# Substitutions in a minibinder against the putative acetyltransferase SA2342

The binder covers a largely hydrophobic surface near the N-terminus of SA2342, a putative acetyltransferase from Bacillota. This surface is mostly helical, with a lysine on one side and an arginine and exposed backbone on the other. All structures are models, and the effect of each change on binding is computed rather than measured.

Target sequence: MNVLKRIKKQIVLGLVNSVFQGTHAFGIKRTLLNCCEGIQIGMGTKIVTPIHVPGVSSLEIGENCWIGRDFSLEGNGKVHIGSNCDLAPAIVCVTGSHEIGDYNRRAGEGYNSGIGIGDGSWLGTRTIILPGIDIGKAVVIGAGSVVTKNLAEGSVYVGNPAKLMRKL

Starting binder, 75 residues: GKYKVTIKAKLTSDDGEEAYILEVENEDGEVFSGVIPADADITDIANIKRIRYNPPFLELFEDLDLEYIDEVVSI

Predicted complex (target, then binder):
Amino acid sequence: MNVLKRIKKQIVLGLVNSVFQGTHAFGIKRTLLNCCEGIQIGMGTKIVTPIHVPGVSSLEIGENCWIGRDFSLEGNGKVHIGSNCDLAPAIVCVTGSHEIGDYNRRAGEGYNSGIGIGDGSWLGTRTIILPGIDIGKAVVIGAGSVVTKNLAEGSVYVGNPAKLMRKL
Amino acid sequence: GKYKVTIKAKLTSDDGEEAYILEVENEDGEVFSGVIPADADITDIANIKRIRYNPPFLELFEDLDLEYIDEVVSI
């Protein structure tokens, strides 16, 4: 991403997180975000700002989603959210991590690994999703969960680490 | 202080919401740019003070389908 595209993204994020902050102006916010390299927001999706999507990271969201306030993409990886998803406030998608290093420094070589959230999923407030996770279609995740393994479609998961609660 | 406000362009979203891209010139001749909701009161000094980005600003949004206006609407 060149310097002008990075400046544009910083300006757009500044606008949606200030002038257009909150539970309004969804169309304008979507239009502004869509002019940023690496961001694609589908028709009808409503984003409650603030939102955090740093520099070279990528965020793709399908159609007709609700993205609650304080959504955060951490790291420089890619996050894909399908259509008809409902994300409660303060969802964190962690795309960056480290290999476990030796005794002298446990945070070893850094890497990014993407995250996918399937169509129709409903994520409870303060859910944290770790790098490389694929969440299936129509998954329900309880508030405060930490997702450490891929989640099968059509099921309810809760807890830290998130465990299957029941199939729907 | 006294401000010259110019509406440079109008942005319309796919669901019909509107915003203005503005330039504001202060008494010292400094020009700042910003975006404000179309229903915001552009004569309200609080909204004028939120306009603070440096040129070039409008060129960053040339990939959008803008309606170009370039009209002075308040001083």

Each candidate is compared with the reference, the best design up to that point.

## The third strand and the loop before the second helix

Engineered into the starting binder, V35T is predicted to loosen binding. In the third strand, V35 packs against target L15 and F20, whereas threonine keeps only F20. A hydroxyl in place of a methyl group probably suits this nonpolar patch poorly.

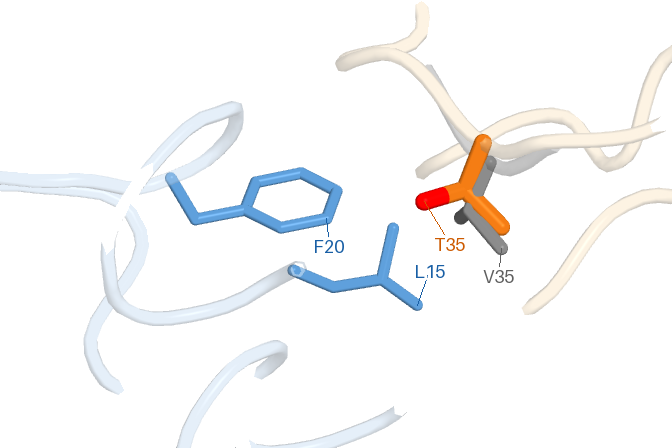
V35T beside target L15 and F20, with the old side chain gray, the new one orange and target residues blue. Each close-up shows one of several predicted models, with close polar atoms joined by dashes; the description keeps to bonds found in a majority of the models.

The P55I variant, built from the same reference, is the stronger predicted binder. The loop proline makes no steady target contact, while isoleucine grazes target I7 and I11, and binder L60 gains packing against I11. Slightly wider hydrophobic coverage may explain the gain. P55I is carried forward in the new reference.

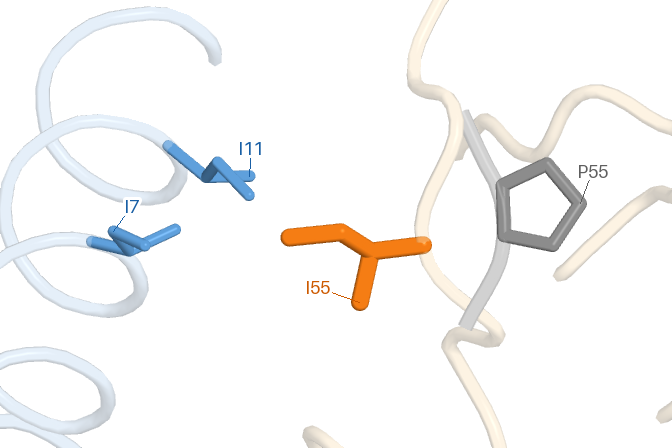
P55I with target I7 and I11.

A candidate carrying V35H falls far below the reference in predicted binding. No reliable pose emerges, so the fate of the valine's contacts with target L15 and F20 is unknown. As with threonine, polarity is a plausible cause, here compounded by a bulky ring.

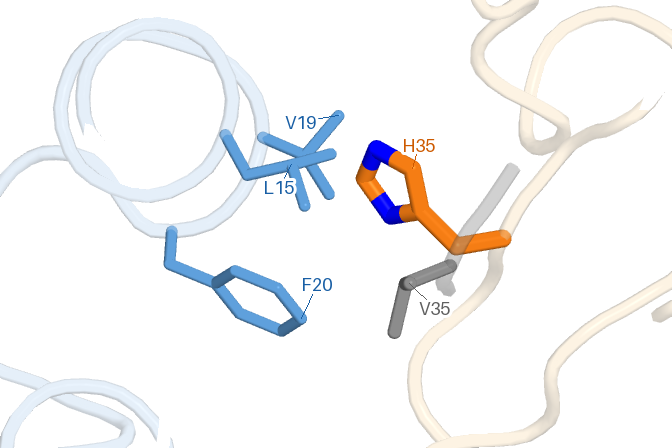
V35H with target L15, V19 and F20.

## The sheet and the second helix

Together, S13H and F57L are predicted to weaken binding sharply. In the first strand, histidine retains the serine's contacts with target G27 and I28, but neighboring binder D14 loses its salt bridge to target R30. In the second helix, leucine keeps target I11 but not L15, which the phenylalanine also reaches. Either crowding at position 13 or reduced coverage at 57 could be responsible.

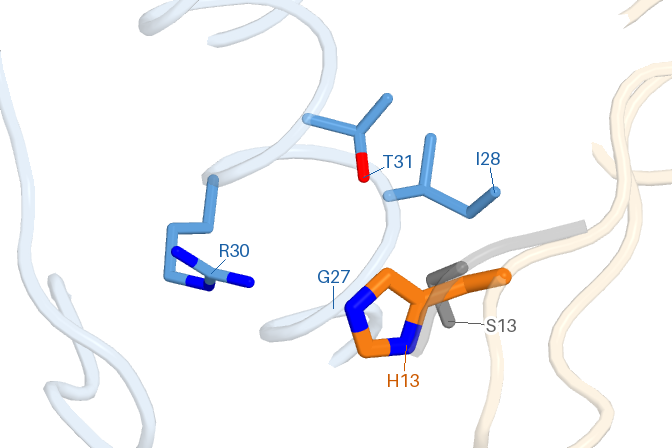
S13H with target G27, I28, R30 and T31.

Built from the reference, the I36Y variant is the weaker predicted binder. Both side chains at this third-strand position only skim target V19 and F20, so the ring adds no packing. Binder R50 loses contact with V19, but the contacts offer no clear explanation.

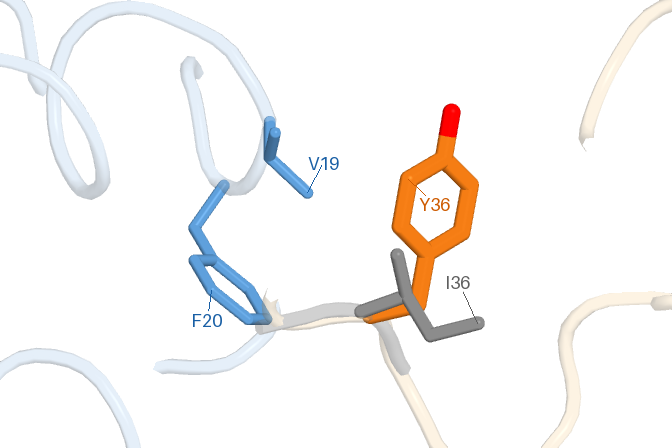
I36Y with target V19 and F20.

With L64Y, the binder is expected to underperform the reference by a wide margin. L64, in the loop after the second helix, rests on target C35. Tyrosine additionally reaches K8, T31 and L32 and hydrogen bonds to the L32 backbone, while binder L60 loses its backbone hydrogen bond to target K8. The larger ring may gain its contacts by unsettling the adjacent helix.

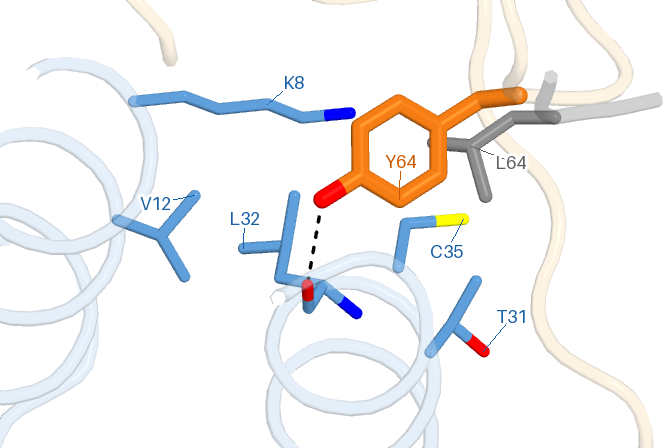
L64Y with target K8, V12, T31, L32 and C35.

Introduced into the reference, F61M lowers predicted binding. From the second helix, F61 spans target K8, V12 and L32, whereas methionine holds only K8. Binder L60 also loses target I11. Despite new contacts elsewhere, a flexible chain seems a poor substitute for a broad ring between the target's helices.

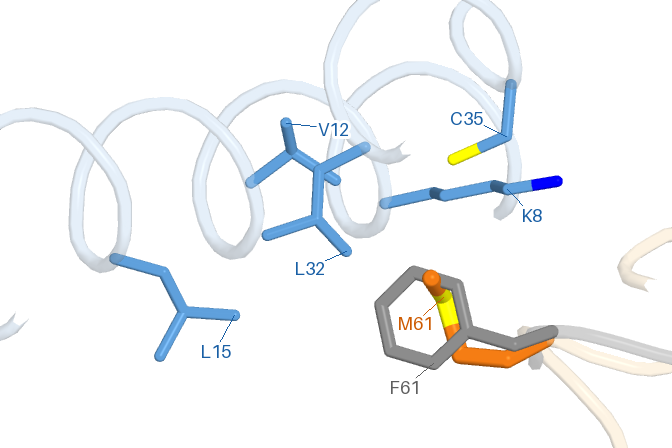
F61M with target K8, V12, L15, L32 and C35.

The variant combining L60G and L64I is a much weaker binder in the models. Glycine preserves the backbone hydrogen bond to target K8 but gives up the leucine's packing on K8 and I11. I64 still meets target C35, while binder F61 loses target L32. Removing a side chain and destabilizing the helix is a plausible cost, although the two substitutions are not tested separately.

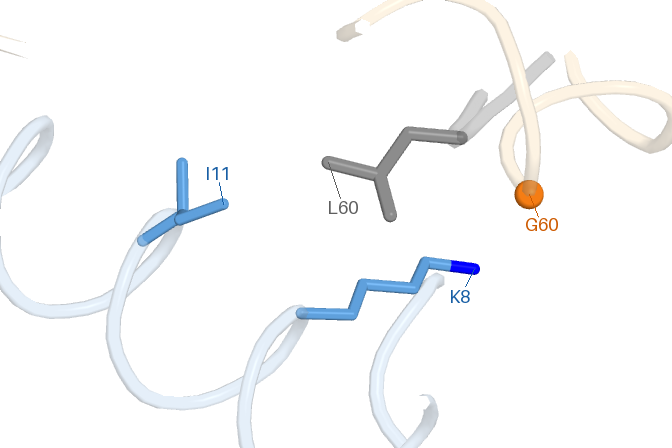
L60G with target K8 and I11.

A candidate with L64A and V72A trails the reference greatly in predicted binding. Alanine scarcely reaches target C35, on which the leucine packs. Position 72, in the fourth strand, has no steady target contact with either residue. The loss could reflect thinner packing at C35, a less stable binder fold, or both.

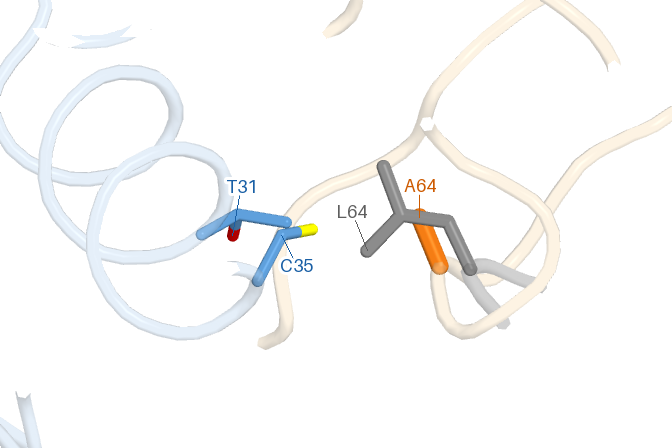
L64A with target T31 and C35.

## The first two strands and their surroundings

Placed in the reference, E17L is predicted to loosen binding. In the second strand, E17 packs on target A25 and I28 and hydrogen bonds to the backbone of F26, G27 and I28. Leucine keeps the packing but cannot form those bonds. The carboxylate probably caps exposed amides at the start of the target helix, and a new bond from binder D15 to the G27 backbone appears not to compensate.

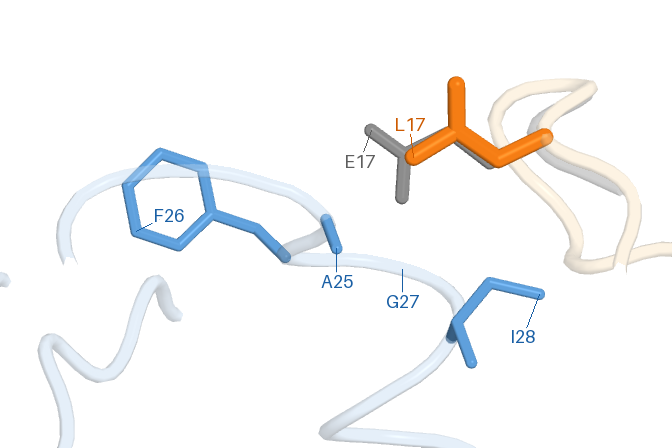
E17L with target A25, F26, G27 and I28.

The A19I and P37K double variant is by far a weaker predicted binder than the reference. In the second strand, isoleucine adds target F20 to the alanine's contact with I28, and K37 packs on F20 as the proline does. Further away, binder F57 and L60 both lose target I11. Added bulk near F20 may shift the binder, but neither substitution is isolated.

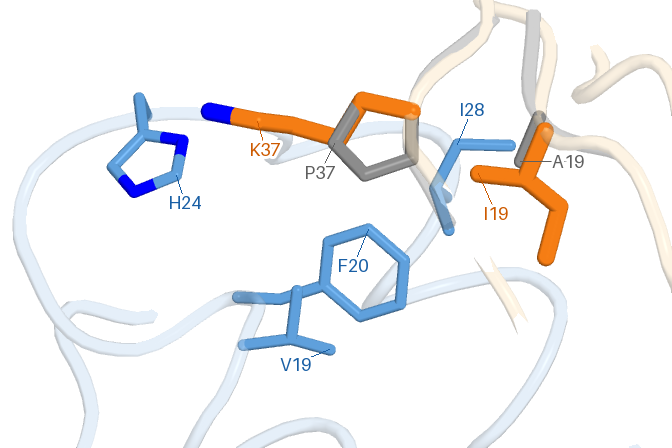
P37K and A19I with target V19, F20, H24 and I28.

Carrying D14W and L60N, the binder falls well short of the reference in computed binding. The models do not settle on a dependable pose. Tryptophan cannot reproduce the salt bridge from loop residue D14 to target R30, and asparagine is a polar replacement for a leucine that packs on target K8 and I11. Either change could matter.

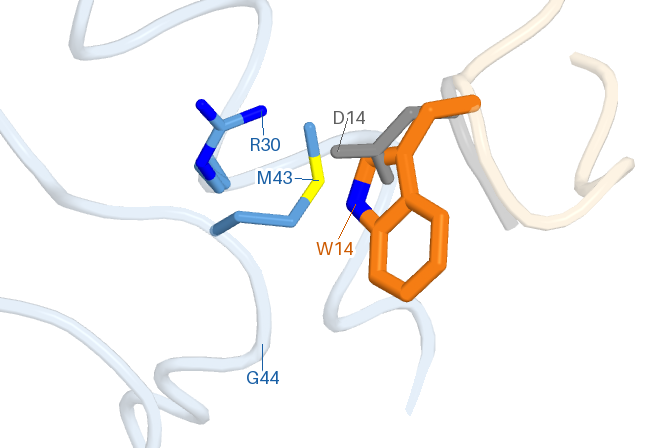
D14W with target R30, M43 and G44.

Engineered in together, D14V and E17I are predicted to loosen binding severely. Neither new residue keeps a steady target contact, so the R30 salt bridge, the packing on A25 and I28 and the glutamate's backbone hydrogen bonds all disappear. This edge of the interface appears to need acidic side chains.

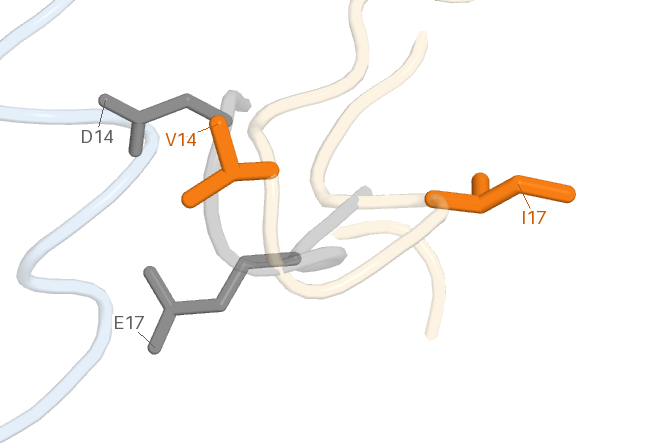
E17I and D14V, with the old binder laid onto the new pose and no target residue close enough to be drawn.

## The interface rim and the sheet face

Built from the reference, the variant with E18I and I55K is the weaker predicted binder. Position 18, in the second strand, only brushes target I28 with either side chain. K55 loses the isoleucine's light contact with target I7 and I11, and binder L60 loses I11. This reverses the contacts gained with P55I, though E18I may also contribute.

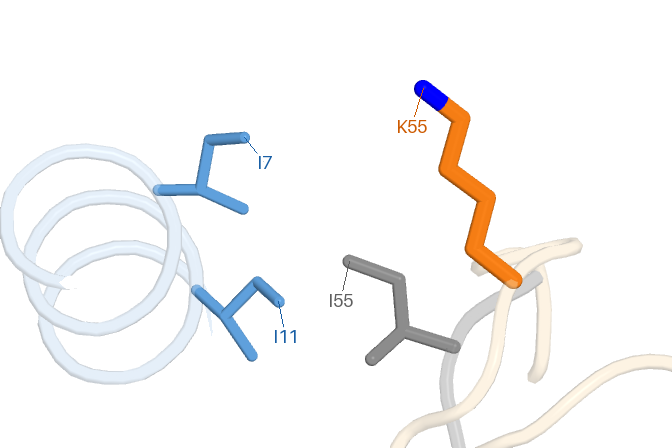
I55K with target I7 and I11.

A candidate carrying S13A and V35I outperforms the reference in predicted binding. A13 keeps the serine's contacts with target G27 and I28, and I35 keeps the valine's with L15 and F20. Binder A19 gains target F20 and D15 bonds to the G27 backbone, while L11 loses target L32 and E17 loses its bond to the I28 backbone. Both substitutions increase hydrophobicity with little change in size, which may improve the fit, but their contributions cannot be separated. Both are retained.

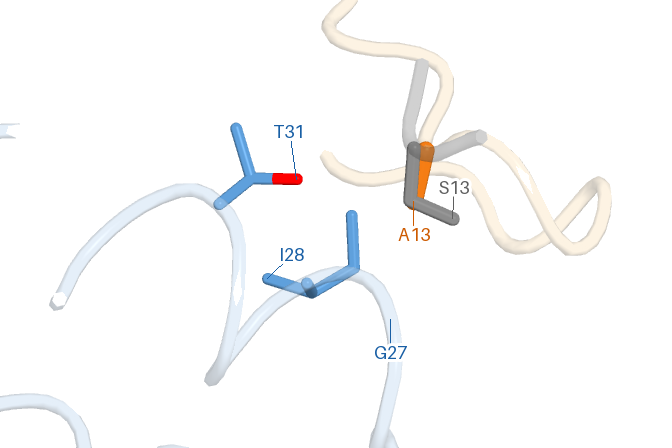
S13A with target G27, I28 and T31.

## The complex and the side chains it calls for

The best design overall combines S13A, V35I and P55I. Its modelled interface is confident, and it is predicted to bind far better than the starting binder.

Final sequence: GKYKVTIKAKLTADDGEEAYILEVENEDGEVFSGIIPADADITDIANIKRIRYNIPFLELFEDLDLEYIDEVVSI

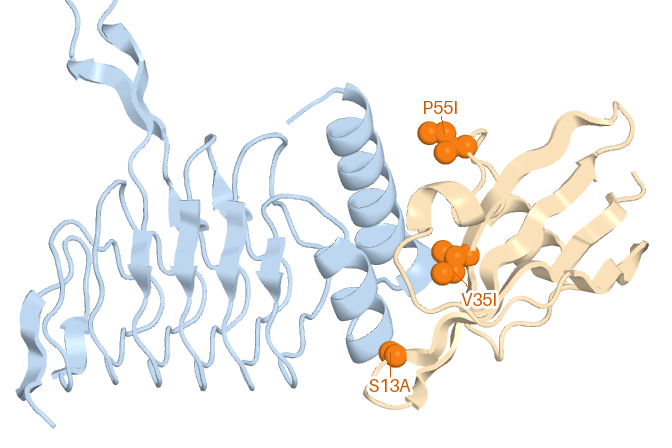
The final complex, with the target pale blue, the binder pale orange and side chains that differ from the start as orange spheres.

The predictions favor continuous nonpolar coverage of the target's helices. Target L15 and F20 suit a branched aliphatic residue at binder position 35, rather than threonine or histidine. Target I7 and I11 favor isoleucine at 55, and the surface formed by K8, V12 and L32 favors phenylalanine at 61. The best design also keeps F57 on target I11 and L15, L60 on K8 and I11, and L64 on T31 and C35.

Around target G27 and I28, the models favor glutamate at 17 to bond to the backbone. Evidence from paired substitutions also supports small residues at 13 and 19 and an aspartate at 14 facing target R30. The predictions argue against replacing these acids with hydrophobic residues, shrinking the side chains of the second helix, or placing tyrosine at 36 or 64, where extra bulk brings no predicted benefit even when it adds contacts.